The target is a DUF423 domain-containing protein from Spirurina, possibly just one domain of it.

Target sequence: MQSSDFVRFITSESTVVRLAGLSGALAISLGAYGAHAIREAGTFDERRMRAFDTGNRYHLLHSVALLGAVNARYPWLTASLFLGGMLVFSGSCYHYSITGNECLRKYTPVGGLMYIIAWLTLLL

Starting minibinder: DDEADRRAYELFLSIIRALDNGDDDGAVRYAREIADVAVDADDEEVLTAATFYLIFAAGYSDDDDDDDGDVGDEIIAPLLSALLRRAERR

The two are predicted to dock like this:
């Protein structure tokens, strides 16, 4: 095992934890501020509110799940799938909820698939 | 490691070529081969690459197909099956 691999291993654990912390704080902040701001606007479509809530809930849940990737058999695989799922699933939900534009909604199922695969990698 | 990485990439290109030629059965067979290579290799890099190749290929097939094109589900299913079989053996 080369010294660069050892350093990479140590920093990767810290990096995953830091990313989970940042993502979780962002998810909570978006939930509190975004839903408040959107609800008070009074013109919010029921579908857009549901998309925001769903995206935010999964964003927070999988921020917590990302902490578990540190102990996975394949930490980078599991972490990249959780992070990718948050970007694609929750990102498409936020985009639709905030802009009303449906062009990214077709990618939401891809994000969901990334989540499913990530959870399955924890069984390895 | 290097051989498994190259084989996974070559199989991924074969999936894309098969899809471009309308050979959905061939694409699914190549997808099964990638899944086997990835799960049998004890190498995080290979498994990660193969996983993202299959996710991309499944999405690629959906862009080109209409209602008859559930090929994407067939492309990703071998990976899910292989992961579950590996987990059961542990």
């Amino acid at each position: 095992m080369q010294s660069s691999d050892f350093v990479r291993f140590i920093t990767s654990e810290s990096t995953v934890v830091r990313l989970a912390g940042l993502s979780g704080a962002l998810a909570i902040s978006l939930g509190a501020y975004g839903a408040h701001a959107i609800r008070e606007a009074g013109t919010f479509d029921e579908r857009r509110m549901r998309a925001f809530d769903t995206g935010n809930r999964y964003h927070l849940l999988h921020s917590v799940a990302l902490l578990g990737a540190v102990n996975a058999r394949y930490p980078w695989l599991t972490a990249s799938l959780f992070l990718g799922g948050m970007l694609v699933f929750s990102g498409s939900c936020y985009h639709y909820s905030i802009t009303g534009n449906e062009c990214l909604r077709k990618y939401t199922p891809v994000g969901g698939l990334m989540y499913i695969i990530a959870w399955l990698t924890l069984l390895l | 490691d290097d051989e498994a990485d190259r084989r996974a990439y070559e199989l991924f290109l074969s999936i894309i070529r098969a899809l471009d030629n309308g050979d959905d059965d061939g694409a699914v067979r190549y997808a099964r081969e990638i899944a086997d290579v990835a799960v049998d290799a004890d190498d995080e890099e290979v498994l990660t690459a193969a996983t993202f190749y299959l996710i991309f290929a499944a999405g690629y097939s959906d862009d080109d197909d209409d209602d008859d094109g559930d090929v994407g589900d067939e492309i990703i299913a071998p990976l899910l099956s292989a992961l579950l079989r590996r987990a059961e053996r542990r």

All structures and outcomes here are computational predictions, and none has been tested by experiment.

## Trial 1: E45M/D63Y/R86V/E88A

The binder's E45 and D63, on helix 3, and E88, on helix 4, make no steady contact with the target. R86, also on helix 4, hydrogen-bonds to the target's Y74 and touches L124, but sits near the like-charged R73.

The modelled interface improves, and this becomes the running best. M45 now rests on the target's W76, and Y63 lies along K106 and hydrogen-bonds to it. V86 sits against Y74 while its backbone hydrogen-bonds to R73, and A88 stays clear. The binder's D42 gives up a salt bridge to R73 and a hydrogen bond to Y74. Added nonpolar contact and less charge repulsion probably outweigh that, though no single mutation can take the credit.

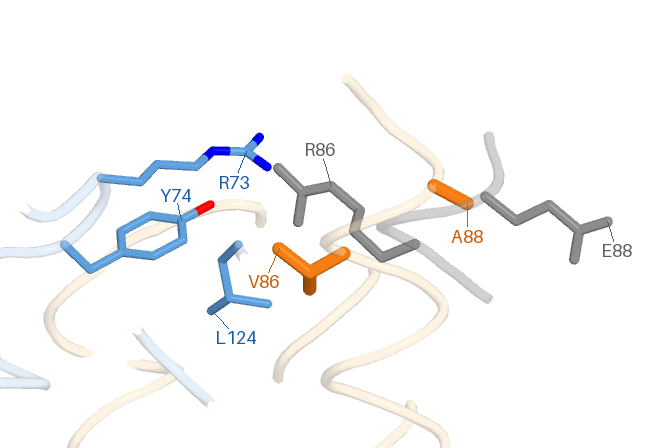
R86V and E88A near the target's R73, Y74 and L124, with the old binder overlaid on the new pose, old side chains gray, new ones orange and target residues blue. Only one of the repeated predictions is pictured each time, with dashes for its possible hydrogen bonds; the description keeps to bonds found in a majority of the models.

## Trial 2: L47I/L83F/A87M/R90I

On binder helix 3, L47 touches the target's Y74 and L77. L83, A87 and the terminal R90 gather around the target's L124, with R90 hydrogen-bonding to its backbone and lying close to R73.

The predicted loss is large, and the variant has no reliable placement on the target. Isoleucine cannot replace the R90 side chain as a hydrogen-bond donor, and extra bulk at 83 and 87 may crowd L124.

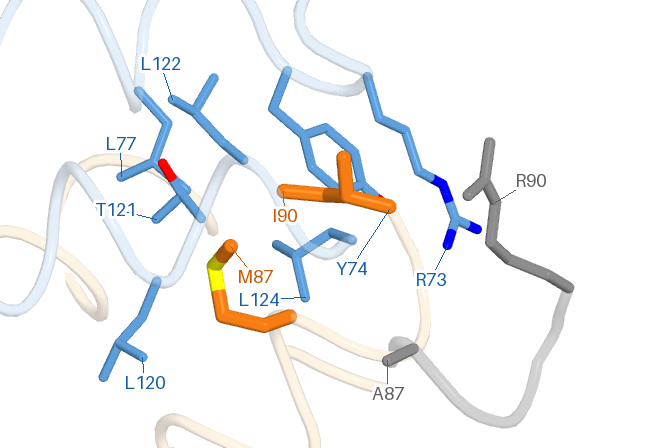
R90I and A87M near the target's R73, Y74 and L124, overlaid on the earlier pose.

## Trial 3: E44R/I55V/I76V/L83M

The binder's E44 lies against the target's Y74 and W76 and hydrogen-bonds to the backbone of W76 and L77. I55 touches L113 and M114, I76 touches L113, and L83 meets L124.

The variant badly underperforms in silico, leaving its binding mode uncertain. Glutamate can accept hydrogen bonds from backbone amides, which an arginine side chain cannot. The valines may also loosen the fit around L113.

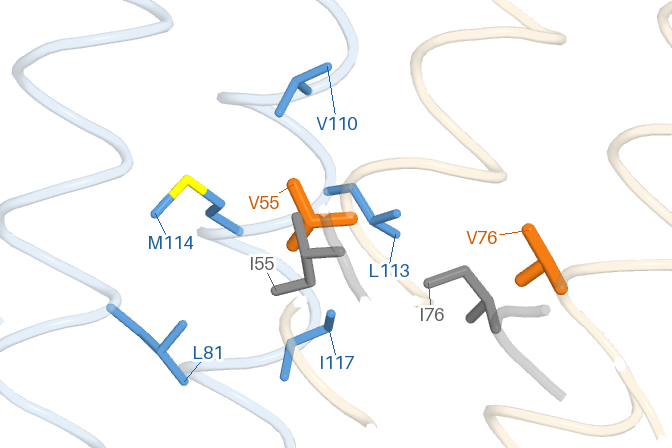
I55V and I76V beside the target's L113, M114 and I117.

## Trial 4: D5I/L47F/F52Y/L83F

D5, on binder helix 1, is off the interface. L47 touches the target's Y74 and L77, F52 sits against S80, L81 and M114, and L83 meets L124.

The modelled interface deteriorates sharply, despite some attractive new contacts. Y52 hydrogen-bonds to S80 and the backbone of S80 and L81, F83 reaches I117, L120 and T121, and D42 recovers its polar contacts. I5 touches nothing on the target. However, F47 loses L77, E44 loses its bond to the L77 backbone, and I55 leaves L113 and M114. The bulkier side chains may be pushing helix 3 out of place.

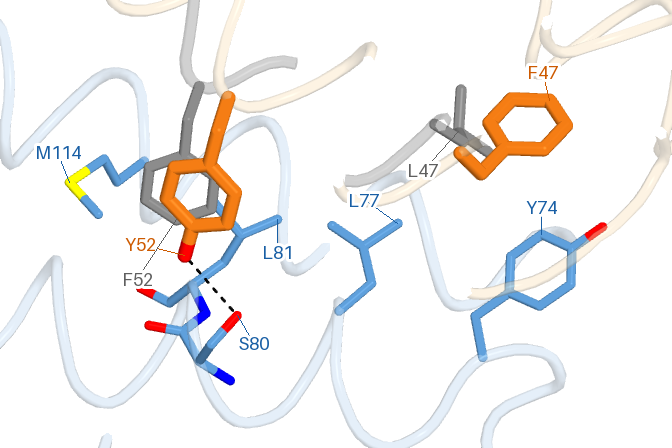
F52Y and L47F with the target's Y74, L77, S80, L81 and M114.

## Trial 5: E44K/L47F

Both binder positions face the target's Y74 to L77 stretch, where E44 bonds to the backbone and L47 supplies nonpolar contact.

The pair is predicted to be very damaging, and no dependable complex emerges. Lysine, like arginine, is a poor partner for backbone amides, and phenylalanine may again be too large at 47. Either could be responsible.

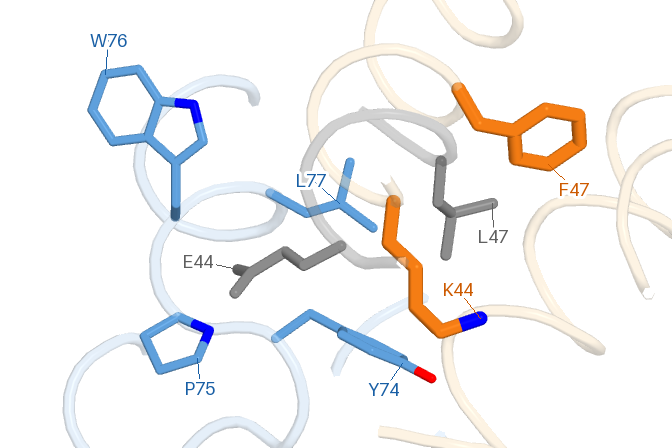
E44K and L47F near the target's Y74, W76 and L77, overlaid on the earlier pose.

## Trial 6: I55S/L79A

The binder's I55 covers the target's L113 and M114, while L79, on helix 4, leans on I117.

A heavy predicted loss follows, with no trustworthy pose. Both replacements are much smaller and serine is polar, so this hydrophobic face of the target is probably left poorly covered.

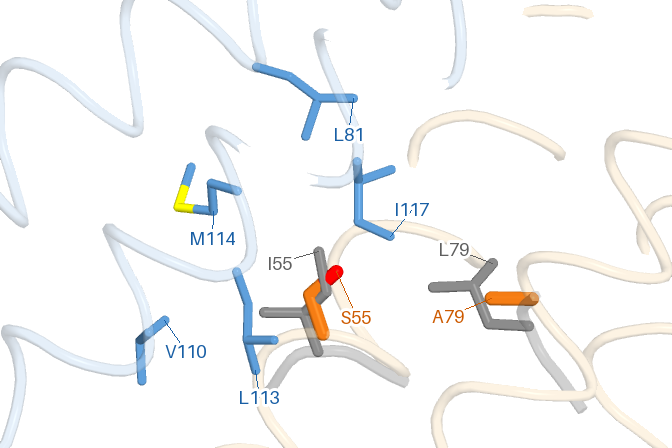
I55S and L79A facing the target's L113, M114 and I117.

## Trial 7: M45L/I55L

In the running best, M45 rests on the target's W76, and I55 on L113 and M114.

Conservative as they look, these mutations make the design underperform by a wide margin in silico. L45 trades W76 for V7, and L55 keeps L113 but trades M114 for I117. Elsewhere, Y63 no longer lies along K106 and L79 loses I117. Leucine branches at a different carbon from isoleucine, so shape may matter as much as hydrophobicity at 55, although M45L could also be the cause.

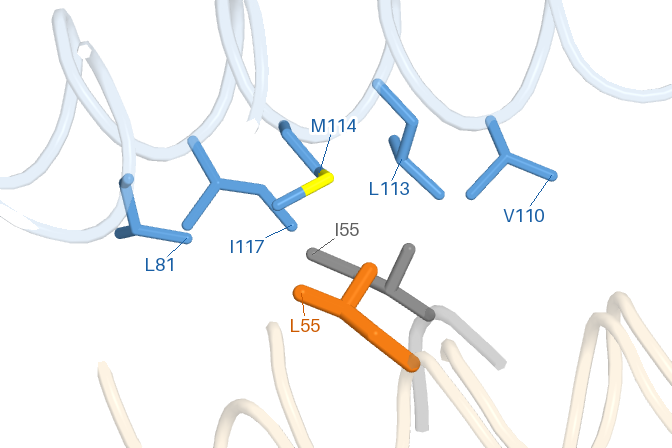
I55L among the target's L113, M114 and I117.

## Trial 8: I55L/L83R

Here the binder's I55, against the target's L113 and M114, changes together with L83, its contact with L124.

The modelled interface deteriorates severely, and the binder cannot be placed with confidence. Arginine brings a charge to a nonpolar contact, which is likely costly, and I55L remains a suspect.

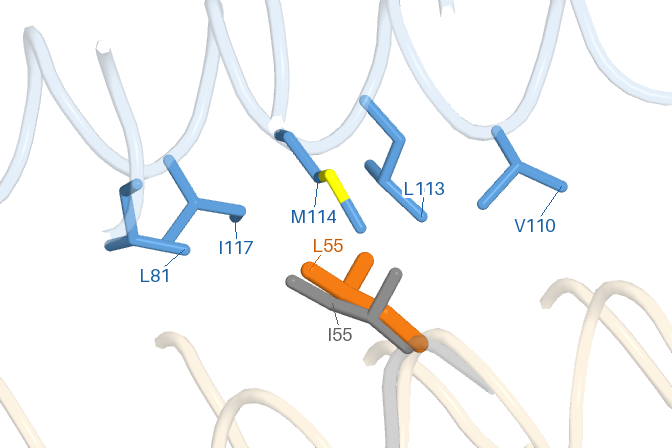
I55L near the target's L113, M114 and I117, overlaid on the earlier pose.

## Trial 9: E44V/F52V/L83I/R89W

E44 bonds to the backbone of the target's W76 and L77, F52 contacts S80, L81 and M114, and L83 touches L124. R89, late in binder helix 4, only grazes R73.

This set is predicted to be highly damaging and yields no convincing pose. Valine cannot make the side-chain hydrogen bonds of E44, and at 52 it probably leaves a gap where the ring was.

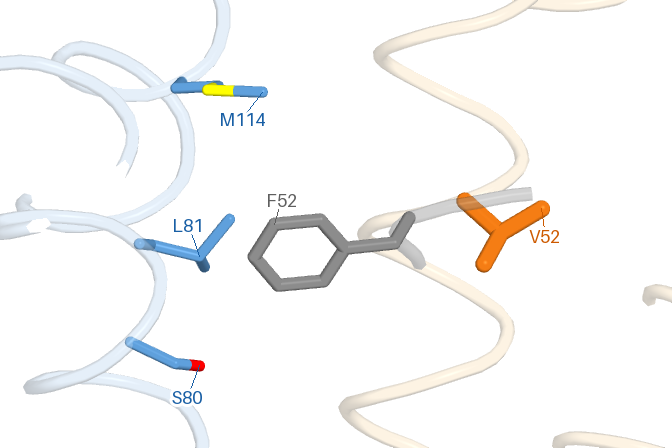
F52V by the target's S80, L81 and M114, overlaid on the earlier pose.

## Trial 10: T51F/Y63Q/L79V/V86E

The binder's T51 sits against the target's L77 and L81. Y63 engages K106, L79 touches I117, and V86 contacts Y74 and bonds to R73 through its backbone.

The result is a large predicted loss. F51 keeps only L77, Q63 lets go of K106, and E86 merely brushes L124, though V79 still reaches I117. The binder's L47 also loses L77, and I55 loses L113. A ring at 51 may be too big for the space, and the return of D42's polar contacts does not compensate.

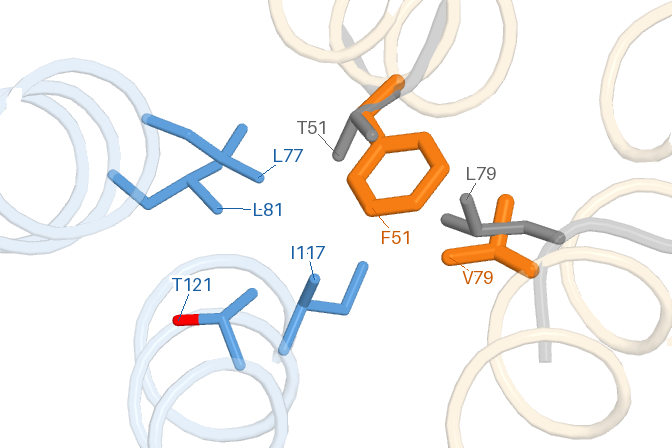
T51F and L79V with the target's L77, L81 and I117.

## Trial 11: E44D/Y63R/L79M/R90G

E44 bonds to the backbone of the target's W76 and L77, and R90 to that of L124. Y63 holds K106, and L79 touches I117.

In silico, the variant underperforms markedly. D44 preserves the glutamate's contacts and D42 regains R73 and Y74, but R63 and M79 have no steady partners, and G90 only skims R73. The damage probably comes from releasing K106, I117 and L124, and arginine at 63 may be repelled by the target's lysine.

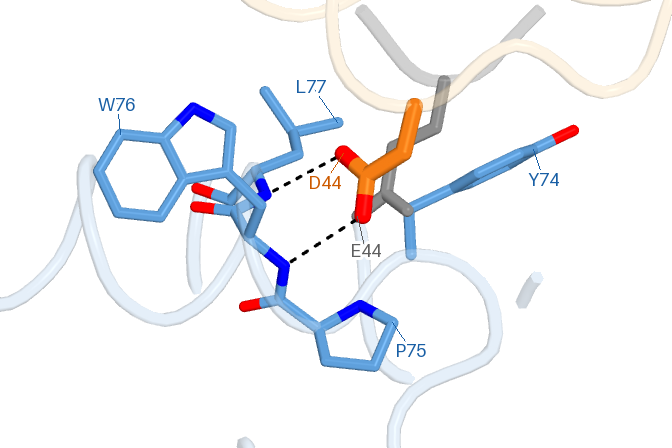
E44D beside the target's Y74, W76 and L77.

## Trial 12: I55M/R89L

The binder's I55 lies on the target's L113 and M114, whereas R89 has only a glancing contact with R73.

The predicted loss is steep, with no well-defined complex. Because R89 does so little at the interface, I55M is the likelier cause: flexible methionine may not reproduce isoleucine's compact fit.

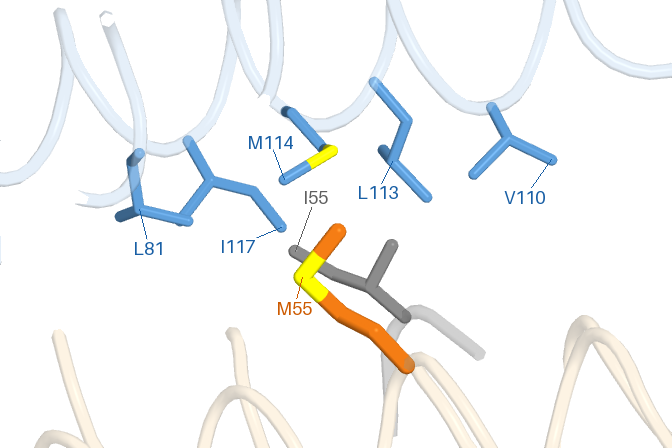
I55M next to the target's L113, M114 and I117.

## Trial 13: D42E/E44D/I55T/R90E

D42, in a binder loop, hardly reaches the target's Y74 in the running best. E44 bonds to the backbone of W76 and L77, I55 covers L113 and M114, and R90 bonds to the backbone of L124.

The modelled interface deteriorates drastically, and the pose becomes unreliable. Aspartate kept the contacts at 44 in trial 11, so suspicion falls more on polar threonine at 55 and on glutamate at 90, which may be repelled by the target's C-terminal carboxylate at L124.

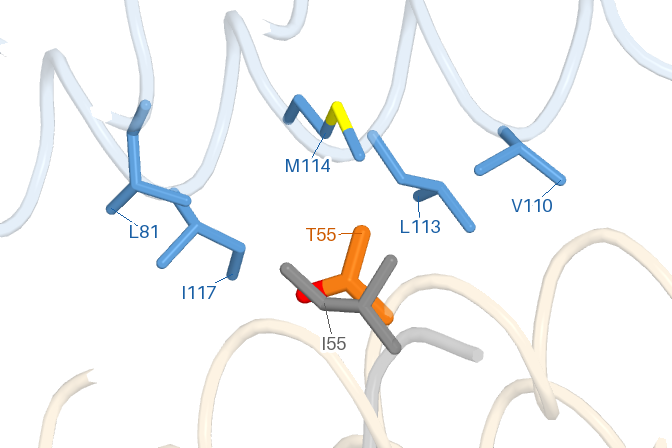
I55T facing the target's L113, M114 and I117.

## Trial 14: V37I/A87K

V37, on binder helix 2, has no steady target contact. A87, on helix 4, touches the target's L124.

The pair outperforms the running best in silico and replaces it. K87 keeps the contact with L124 and adds a hydrogen bond to the backbone of L123. Elsewhere, the binder's M45 picks up V7, and F56 meets V110 and M114. Lysine plausibly suits this spot because its long stem can lie against leucine while its amine reaches a backbone carbonyl. I37 stays off the target but might adjust the binder's own packing, so the credit cannot be divided.

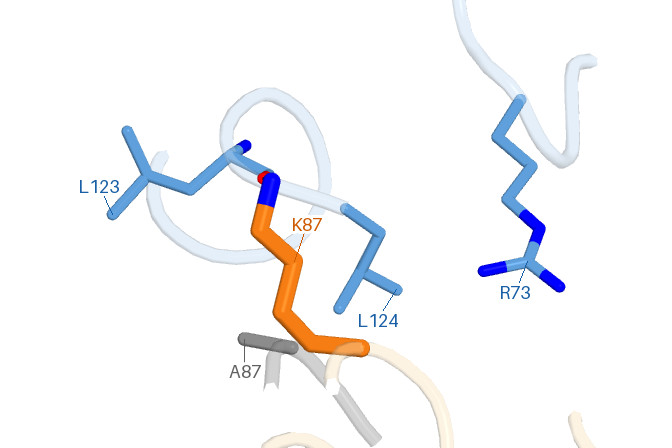
A87K with the target's R73, L123 and L124.

## Trial 15: L47V/T48I

These neighbours on binder helix 3 share the target's L77, with L47 also touching Y74 and T48 touching W76.

Changing them is predicted to be severely damaging, and no credible pose remains. Valine may be too short at 47 and isoleucine too bulky at 48.

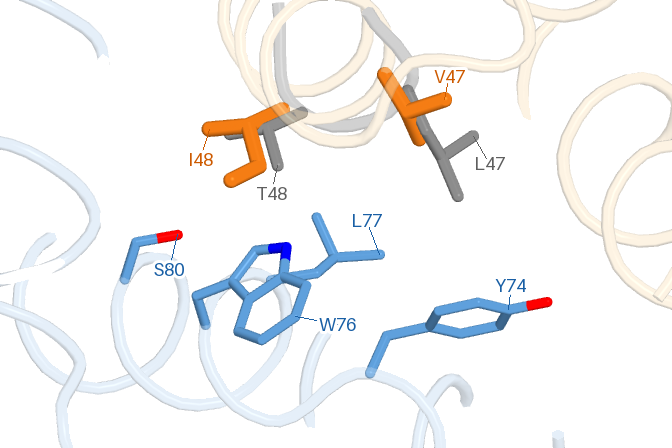
T48I and L47V near the target's Y74, W76 and L77.

## Trial 16: F12Y/V71T

Neither F12, on binder helix 1, nor V71, on helix 4, is in steady contact with the target.

Both together are predicted to be tolerated, with about the same result as the running best, which is kept. Y12 and T71 also stay off the interface, which probably explains why they matter so little.

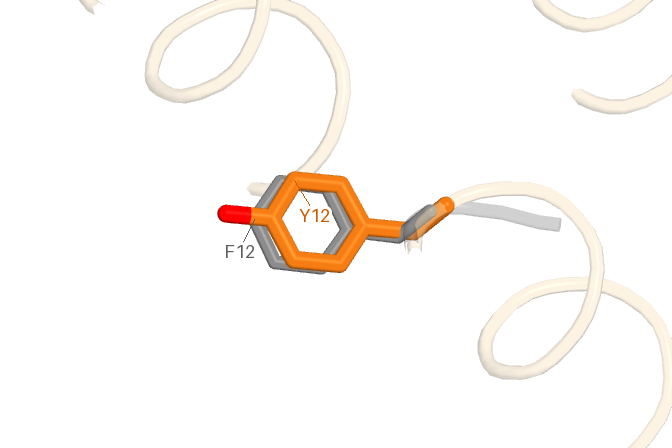
F12Y, with no target residue close enough to be drawn.

## Trial 17: S61A/A82M

S61, on binder helix 3, and A82, on helix 4, have no lasting target contacts.

The modelled interface is essentially no better or worse, and the running best stands. Neither new residue engages the target. V86 loses its backbone hydrogen bond to R73, which suggests that this bond is dispensable.

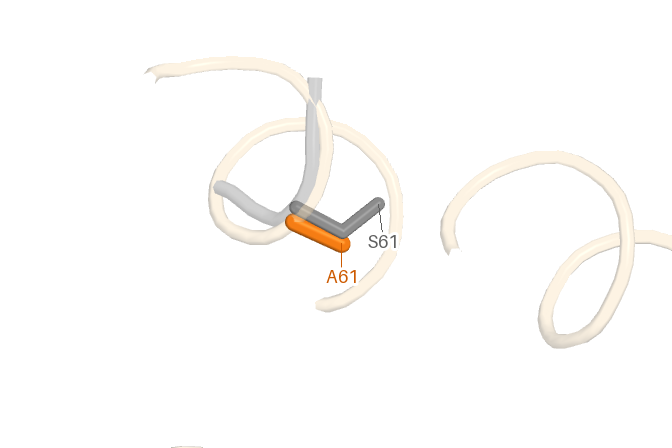
S61A, with no target residue near enough to be shown.

## The overall best and what the target wants

The best design comes from trial 14 and carries V37I/E45M/D63Y/R86V/A87K/E88A. Its interface is confidently modelled and represents a large predicted gain over the start.

Final sequence: DDEADRRAYELFLSIIRALDNGDDDGAVRYAREIADIAVDADDEMVLTAATFYLIFAAGYSDYDDDDDGDVGDEIIAPLLSALLRVKARR

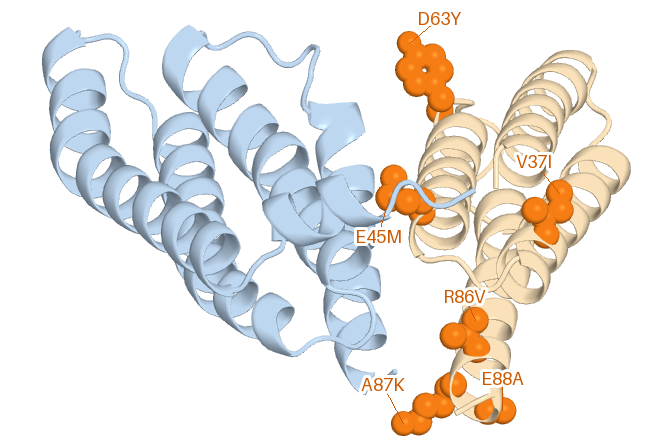
The whole final complex, with the target pale blue, the binder pale orange and side chains that differ from the start as orange spheres.

The predictions favor a closely fitted, mostly nonpolar surface on binder helices 3 and 4. L47, T48, T51 and F52 cover the target's Y74 to L81 region, while I55, F56, I76 and L79 cover V110, L113, M114 and I117. L83 meets L124. Every variant that altered 47, 55 or 83 fared much worse, even with similar side chains, although other mutations always came along.

Around this core, the predictions favor an acidic residue at 44 for the backbone of the target's W76 and L77, methionine at 45 for W76 and V7, and tyrosine at 63 for K106. Near the target's C terminus, they favor a small uncharged residue at 86, lysine at 87 and arginine at 90.

They argue against a positive or nonpolar residue at 44, new rings at 47, 51 or 83, and smaller or polar side chains in the hydrophobic core. Extra hydrogen bonds, whether from a tyrosine at 52 or from D42, did not rescue designs that lost core contacts.